# Mutating a minibinder against methylmalonyl-CoA epimerase

The target is methylmalonyl-CoA epimerase.

Target sequence: MAPTQPNASSTANTATFLGNPMEICLVTRDYKRTISGLHALGVGPWRCYTFSPANTTNQTYRGQSSAFTLRVCFAELSPTMVYEVIQPVSGPNIFQEYLDAHGEGVHHIAYDMNGIPFEERVKKFEERGFVMSQGGSWMGKNHFAFFETEERTGTCFETYEFPADWDYPEPEEWFPQAP

Starting binder sequence: PELNYAASDSPMEIRAKMKAFFRAVVAELEREGFEVTEDVRREIYYRLFLKLRAGETSVSFEDFLREVQQ

The two are predicted to dock like this:
């Protein structure tokens, strides 16, 4: 007798559309100053990467193909929450929009949408009237999507997915140093 | 392999332990002949994530295997 296979629908939080928050992101003009300041408050160590057309596929911005480059830094705030710092470098992107309109600040919060398949997440936001503002696939494996939620909710919402057994590539930089 | 988080573990160390446990669970299911699709992998990992978020400091390998095979 074959045992019952688990499935994604049996663990989904059907009472909450967004699922669990997993990231808070600051956008900055100077990532080094910002991660230094956060490190002084006990947030770190930081993994720093460049997301660019060379390693991030299927880049879109406001419904059009894009070629953005971002400096992206991560630290574990807790075992279940990531603090992110993004400095836009070049190309059309929503982080530069934010800087131009508001200066530095909290840009978005990411939610896991109860772990449902990534394509379903995008579809479910769109069915609720929230179009994707930006997207891409870092290393071809980290799929991310940002949605036009700011006007009606006060902030940008993101969802992203890594493969379950994902190993982060070696960072271009650790700050203050590798652990 | 048991999953145990020490009070001194950093967030990064905790995540590394959880990932190693996840991989051990998947390997055992495959050895027992279960099909472990990407959807099944996602489900297993998310269950471990929810346990971590709930503050559980240990997960029994055999108990968890039984849980995910329901």
């Amino acid at each position: 007798m074959a045992p019952t296979q688990p499935n994604a629908s049996s663990t989904a939080n059907t009472a909450t559309f967004l699922g669990n928050p997993m990231e808070i992101c600051l956008v900055t003009r100077d990532y080094k100053r910002t991660i230094s300041g956060l490190h002084a408050l006990g947030v770190g160590p930081w993994r720093c990467y460049t997301f660019s057309p060379a390693n991030t596929t299927n880049q879109t911005y406001r419904g059009q193909s894009s070629a953005f480059t971002l400096r992206v830094c991560f630290a574990e705030l807790s075992p279940t929450m990531v603090y992110e710092v993004i400095q836009p470098v070049s190309g059309p992107n929503i982080f530069q929009e934010y800087l131009d309109a508001h200066g530095e600040g909290v840009h978005h919060i990411a939610y896991d949408m109860n772990g449902i398949p990534f394509e379903e997440r995008v579809k479910k936001f769109e069915e609720r009237g929230f179009v994707m503002s930006q997207g891409g696939s870092w290393m071809g494996k980290n799929h991310f999507a940002f949605f036009e939620t700011e006007e009606r909710t006060g902030t940008c919402f993101e969802t992203y997915e890594f493969p379950a057994d994902w190993d982060y590539p070696e960072p271009e930089e650790w700050f203050p140093q590798a652990p | 392999p048991e999953l145990n988080y020490a009070a001194s573990d950093s967030p990064m160390e905790i995540r590394a332990k959880m990932k190693a446990f996840f991989r051990a669970v998947v390997a055992e299911l495959e050895r027992e002949g279960f099909e472990v699709t990407e959807d099944v992998r996602r489900e297993i990992y998310y269950r471990l994530f929810l346990k971590l978020r709930a503050g559980e400091t240990s997960v029994s390998f055999e108990d968890f295997l039984r849980e995910v095979q329901q």

Every structure and binding effect described here comes from computation rather than measurement.

## R41K

Arg41, in the binder's second helix, forms a salt bridge with target Asp165. Is the R41K variant predicted to bind more tightly than the starting design?

Yes, more tightly, and it becomes the running best. Lys41 only grazes target Ala164, the binder shifts, and its Arg23 trades a hydrogen bond to the Asp165 backbone for a salt bridge with that residue. The shorter lysine may help by leaving Asp165 to Arg23.

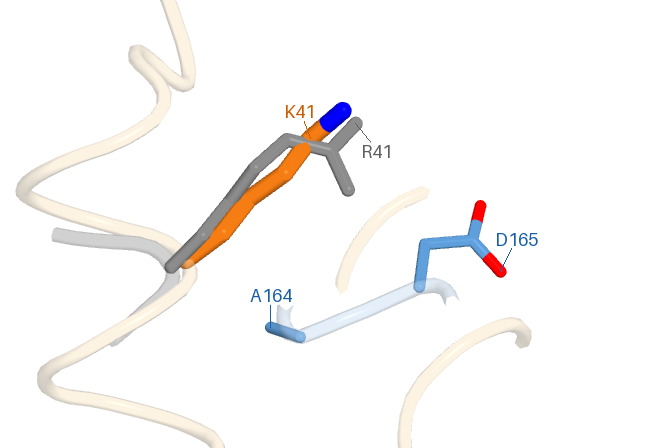
R41K is shown with the old side chain in gray, the new one in orange, and target Ala164 and Asp165 in blue. These views use one predicted model apiece and draw its polar contacts as dashes; the text follows the consensus of the predictions, so the two can differ.

## F22K

Phe22, in the binder's first helix, rests against target Ala164 and Asp165. Would the F22K variant be preferred over the running best for engaging the target?

No, the running best is predicted to bind far better, so Phe22 stays. The variant cannot be placed reliably on the target, leaving its contacts unknown. A flexible, charged lysine is probably a poor substitute for a broad nonpolar ring against this loop.

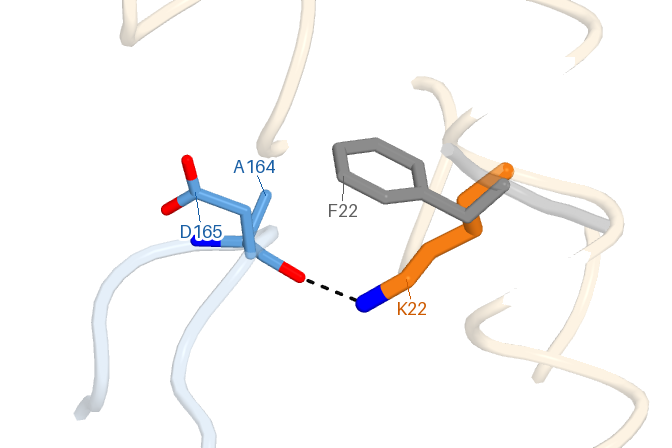
F22K is shown beside target Ala164 and Asp165.

## V59L

Val59 lies in a binder loop and makes no lasting contact with the target. Does the V59L variant retain, exceed, or fall short of the binding of the running best?

It retains about the same predicted binding and is not carried forward. Although the binder shifts, Leu59 also has no consistent target partner, which may be why the extra carbon matters little.

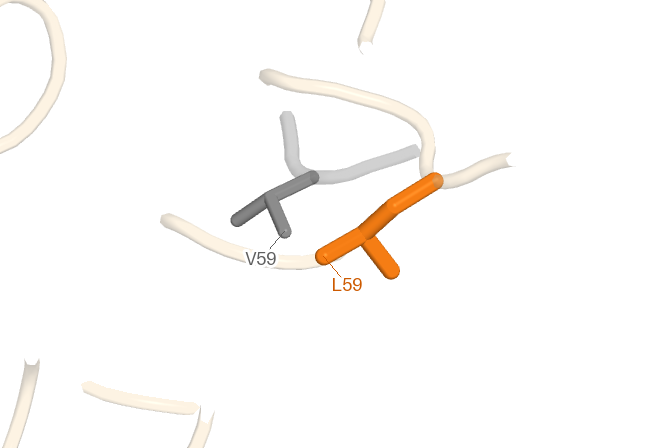
V59L is shown with no target residue near enough to draw.

## L52V

Leu52, in the binder's second helix, lies against target Pro79 and Thr80. Will the target be bound less tightly after L52V?

No, the prediction is tighter binding, and L52V joins R41K in the running best. Val52 touches the same two residues, while binder Pro11 gains contact with target Leu77 and binder Arg15 with target Glu76. The smaller side chain may let the first helix settle against the target's strand.

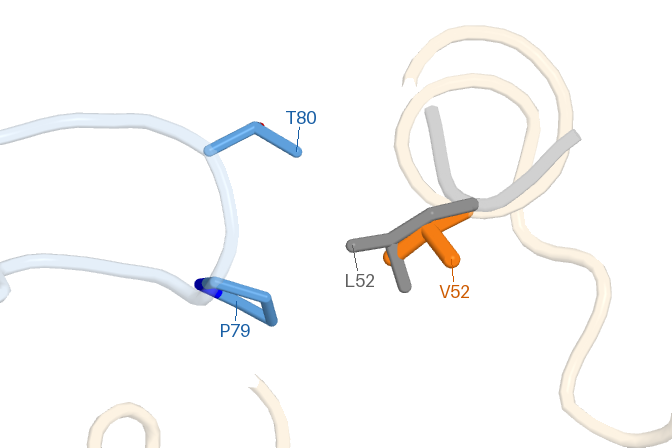
L52V is shown with target Pro79 and Thr80.

## I14V

Ile14, in the binder's first helix, also touches target Pro79. Does the I14V variant bind the target more tightly than the running best does?

No, it is modelled to bind about as tightly, and Ile14 stays. Val14 still meets Pro79, suggesting that either branched nonpolar side chain covers the proline ring adequately.

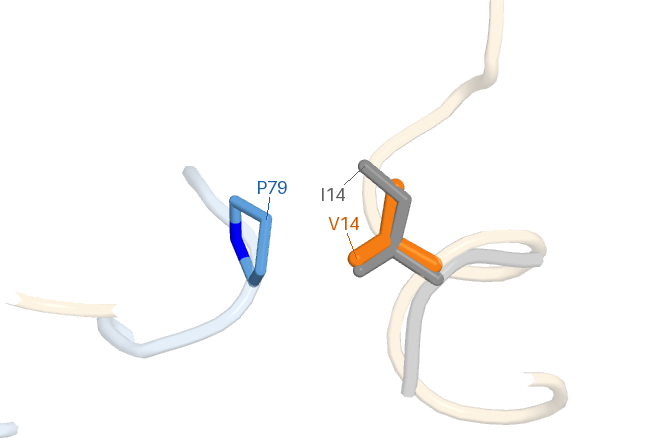
I14V is shown next to target Pro79.

## M12W

Met12, in the binder's first helix, nestles among target Pro45, Glu76, Trp174 and Pro179. Would the M12W variant be a better partner for the target than the running best?

No, the running best has the better computed binding and keeps Met12. Trp12 still touches Trp174 and Pro179, but exchanges Pro45 and Glu76 for target Arg47. The rigid indole may fit this site less well than flexible methionine. The setback comes despite a new salt bridge from binder Arg15 to Glu76 and a new hydrogen bond from binder Glu38 to the backbone of target Ala164.

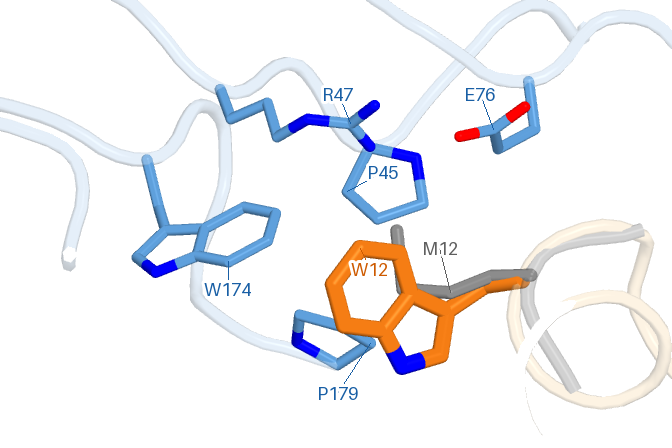
M12W is shown among target Pro45, Arg47, Glu76, Trp174 and Pro179.

## F49K

Phe49, in the binder's second helix, leans on target Thr80. Does the F49K variant match, surpass, or trail the running best in binding?

It roughly matches it in the prediction and is not adopted. Lys49 still touches Thr80, plausibly through its hydrocarbon stem, so a ring seems unnecessary here. Elsewhere in the binder, Met12 gains a backbone hydrogen bond to target Glu76, Lys19 moves its hydrogen bond from the backbone of target Trp166 to that of Ala164, and Arg53 stops resting on Thr80.

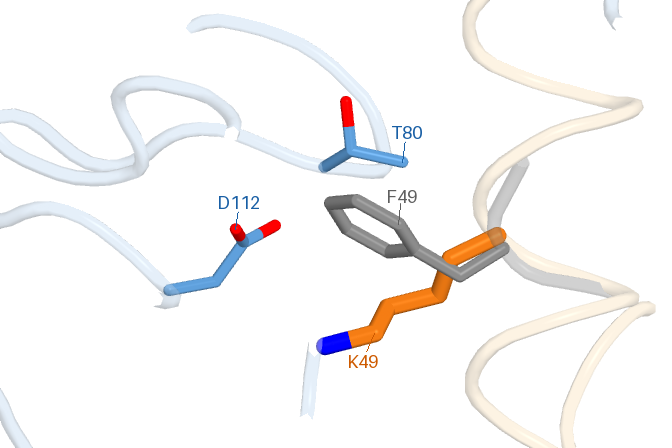
F49K is shown with target Thr80 and Asp112.

## Y45N

Tyr45, in the binder's second helix, only brushes target Ala164 in the running best. Will the target be held less tightly after Y45N?

No, it is predicted to be held more tightly, and the running best becomes R41K+Y45N+L52V. Asn45 touches Ala164 just as lightly, but binder Glu38 gains a hydrogen bond to that residue's backbone. Binder Pro11 and Arg15 lose contact with target Pro79 and Glu76, respectively. Removing a bulky, little-used ring may give Glu38 a better approach to the loop.

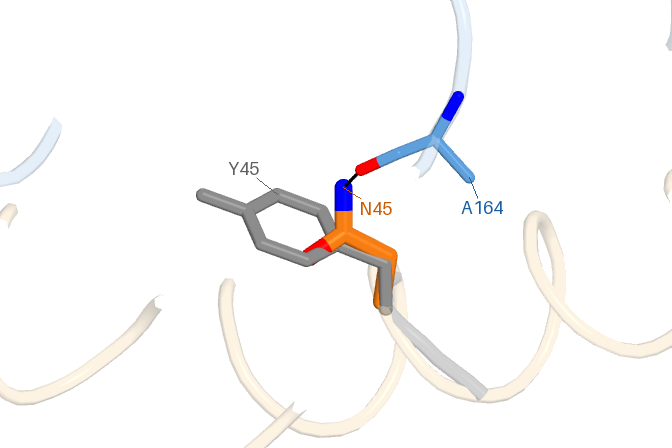
Y45N is shown beside target Ala164.

## K19A

Lys19, in the binder's first helix, donates a hydrogen bond to the backbone of target Trp166 and forms a salt bridge with Asp167. Does the K19A variant bind more tightly than the running best?

No, its predicted binding is far weaker, and Lys19 stays. Ala19 makes no persistent target contact. Binder Arg23 also lets go of target Asp165, and binder Glu38 loses its bond to target Ala164, although binder Asn45 now rests on that alanine. The lysine's charged tip appears to secure this acidic loop for its neighbours too.

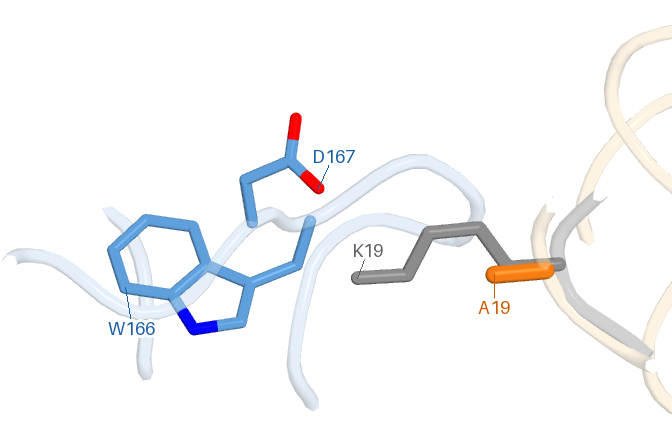
K19A is shown with target Trp166 and Asp167.

## F22L

The ring of binder Phe22 lies across target Ala164 and Asp165. Would the F22L variant be favored over the running best for engaging the target?

No, the running best is expected to bind better and is kept. Leu22 reaches Ala164 but not Asp165. Binder Arg23 swaps its salt bridge with Asp165 for a hydrogen bond to the backbone, and binder Asn45 settles against Ala164. Together with F22K, this suggests that the ring's breadth matters as well as its nonpolar character.

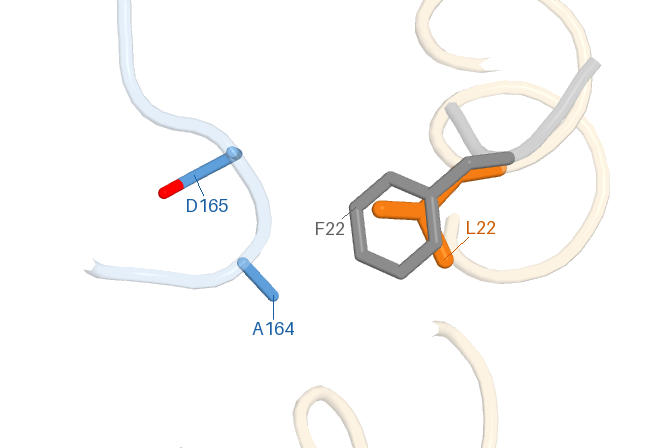
F22L is shown against target Ala164 and Asp165.

## K19L

Binder Lys19 holds the backbone of target Trp166 and the carboxylate of Asp167. Does the K19L variant retain, exceed, or fall short of the running best's binding?

It falls short in the prediction and is set aside. Leu19 rests on target Asp165 but makes neither polar link. Binder Arg23 gives up its packing and salt bridge with Asp165 for a hydrogen bond to the backbone. At target Ala164, binder Glu38 loses its bond while Asn45 gains contact. Nonpolar bulk seems to make up only part of what the lysine supplies.

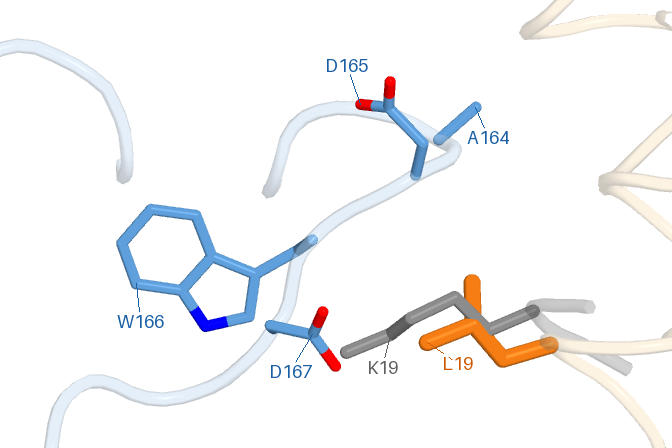
K19L is shown with target Ala164, Asp165, Trp166 and Asp167.

## Y46H

Tyr46, in the binder's second helix, hydrogen-bonds to target Asn20 and Asp112 and lies against Asp112, Asn114 and Gly115. Will the target be bound less tightly after Y46H?

No, modelled binding is about equally tight, and Tyr46 stays. The binder shifts, and His46 keeps only the Asn114 contact. The tyrosine's hydrogen bonds may bring little net benefit, as often happens when water can satisfy the same groups.

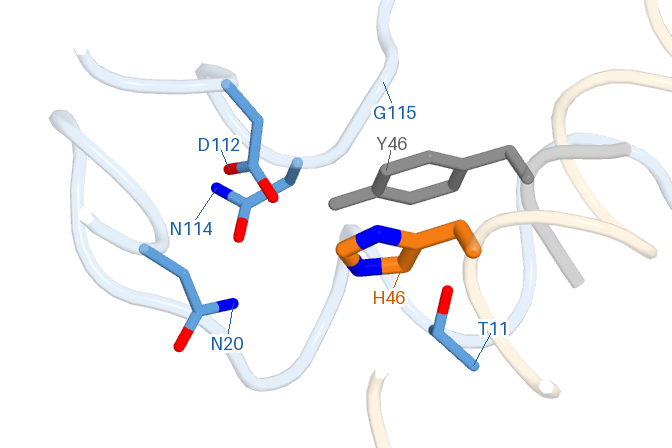
Y46H is shown among target Thr11, Asn20, Asp112, Asn114 and Gly115.

## K41N

Binder Lys41, carried forward from R41K, makes only glancing contact with target Ala164. Does the K41N variant bind the target more tightly than the running best does?

No, it is predicted to bind less tightly, so Lys41 remains. Asn41 also just skims Ala164, and binder Asn45 gains contact there, but binder Glu38 loses its hydrogen bond. Shortening alone therefore does not explain the earlier gain. Lysine may suit this position because it leaves target Asp165 free while keeping a charge that could orient Glu38.

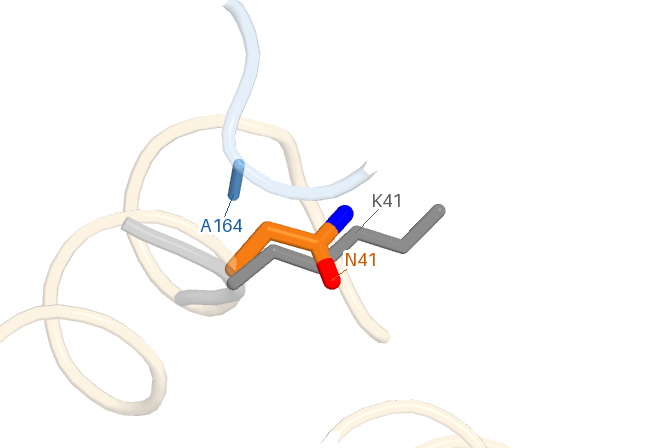
K41N is shown next to target Ala164.

## R53T

Arg53, in the binder's second helix, lies against target Asn20 and Thr80 and hydrogen-bonds to Asn20 and the Pro21 backbone. Would the R53T variant be preferred over the running best?

No, computed binding favors the running best, which keeps Arg53. Thr53 scarcely reaches Asn20 and Thr80. Binder Tyr46 loses its hydrogen bond to target Asp112, while binder Arg15 gains one to the backbone of target Pro79. Threonine is probably too short to span the two target loops as arginine does.

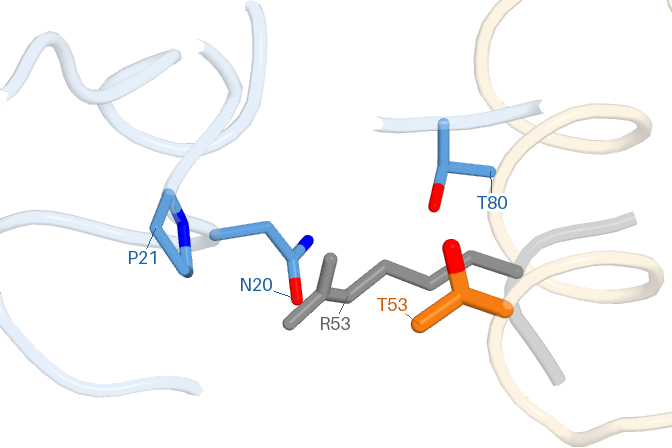
R53T is shown with target Asn20, Pro21 and Thr80.

## Y46L

Binder Tyr46 covers target Asp112, Asn114 and Gly115, with hydrogen bonds to Asn20 and Asp112. Does the Y46L variant keep, improve on, or fall below the binding of the running best?

It keeps about the same predicted binding and is not adopted. The binder repositions, with Leu46 only lightly touching Asn20, Asp112 and Asn114. Binder Arg53 gains a hydrogen bond to target Thr80 and no longer lies against Asn20. As with histidine, the tyrosine's many contacts appear dispensable, perhaps because the binder can adjust.

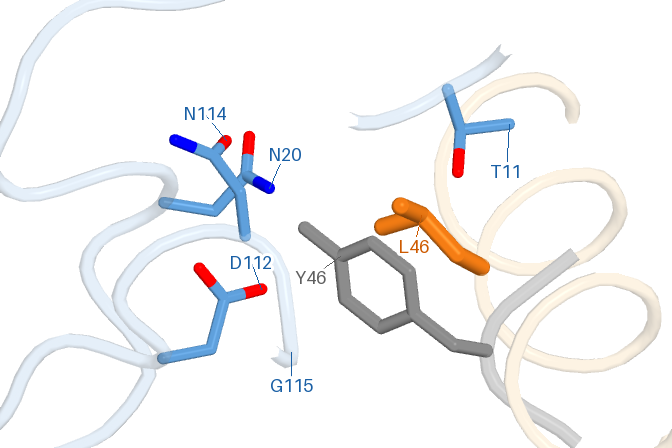
Y46L is shown among target Thr11, Asn20, Asp112, Asn114 and Gly115.

## R42M

Arg42, in the binder's second helix, rests on target Glu161 and forms a salt bridge with it. Will the target be held less tightly after R42M?

No, it is expected to be held about as tightly, and Arg42 stays. Met42 touches Glu161 and also target Ala164. This added packing may offset the lost charge pair.

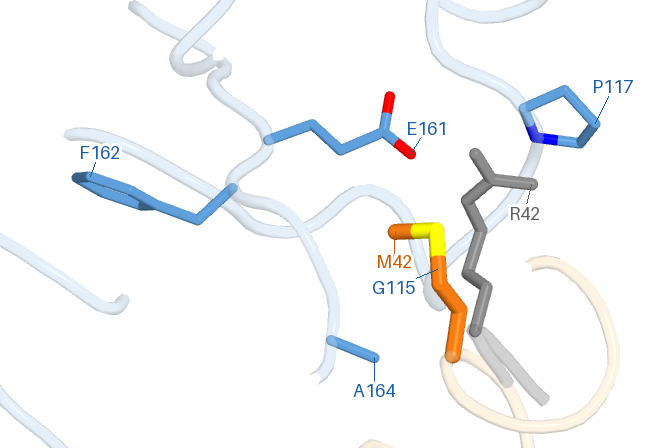
R42M is shown with target Gly115, Pro117, Glu161, Phe162 and Ala164.

## K19N

Binder Lys19 links the backbone of target Trp166 with the side chain of Asp167. Does the K19N variant bind more tightly than the running best?

No, it is predicted to bind far less tightly and is dropped. Asn19 hardly reaches Trp166. Binder Arg23 again loses target Asp165, and binder Glu38 its bond to target Ala164. New contacts from binder Met12 to target Glu76 and from binder Asn45 to Ala164 do not compensate. Taken with alanine and leucine, asparagine suggests that this position needs both reach and positive charge.

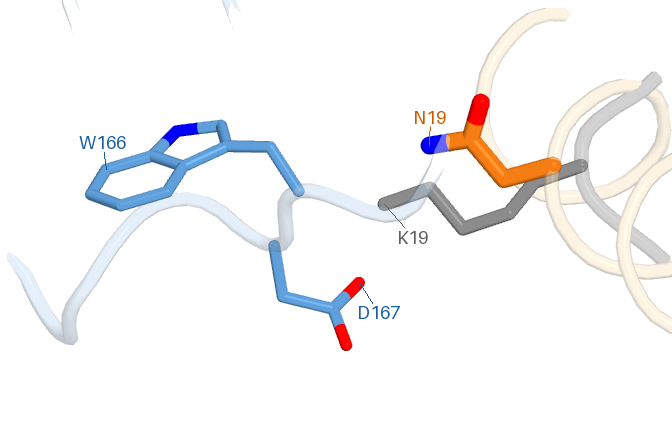
K19N is shown beside target Trp166 and Asp167.

## R41K+Y45N+L52V

The overall best design is R41K+Y45N+L52V. It is predicted to bind far better than the starting design, and its interface is modelled with confidence.

Final binder sequence: PELNYAASDSPMEIRAKMKAFFRAVVAELEREGFEVTEDVKREINYRLFLKVRAGETSVSFEDFLREVQQ

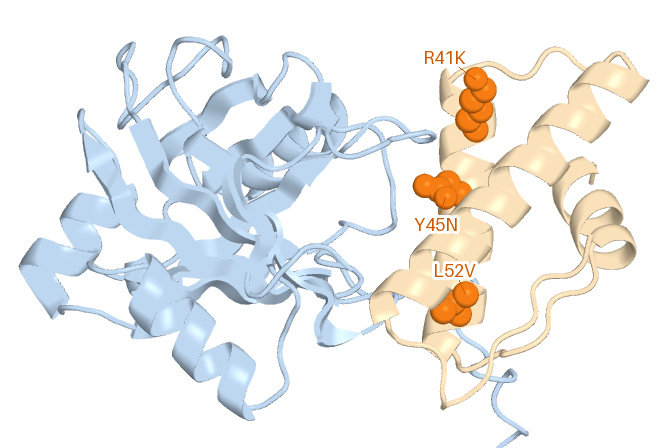
The whole final complex is shown with the target in pale blue, the binder in pale orange, and the side chains changed by R41K+Y45N+L52V as orange spheres.

## What this target wants from a binder

The predictions favor a firm hold on the target's acidic loop from Ala164 to Asp167. On the binder, that means a long, positive lysine at 19 and a broad aromatic ring at 22, apparently supported by Arg23 and Glu38, which are not themselves tested. They also favor flexible methionine at binder position 12, against target Pro45, Trp174 and Pro179, and a long hydrogen-bond donor, arginine, at binder position 53, reaching target Asn20, Pro21 and Thr80.

Around these anchors, predicted binding improves with smaller binder side chains: lysine at 41, asparagine at 45 and valine at 52. Each gain comes with new contacts made by other residues. Binder positions 14, 42, 46, 49 and 59 tolerate the mutations tried without benefiting from them.

The predictions argue against neutral residues at binder position 19, lysine or leucine at 22, bulky tryptophan at 12, and short polar replacements such as asparagine at 41 or threonine at 53.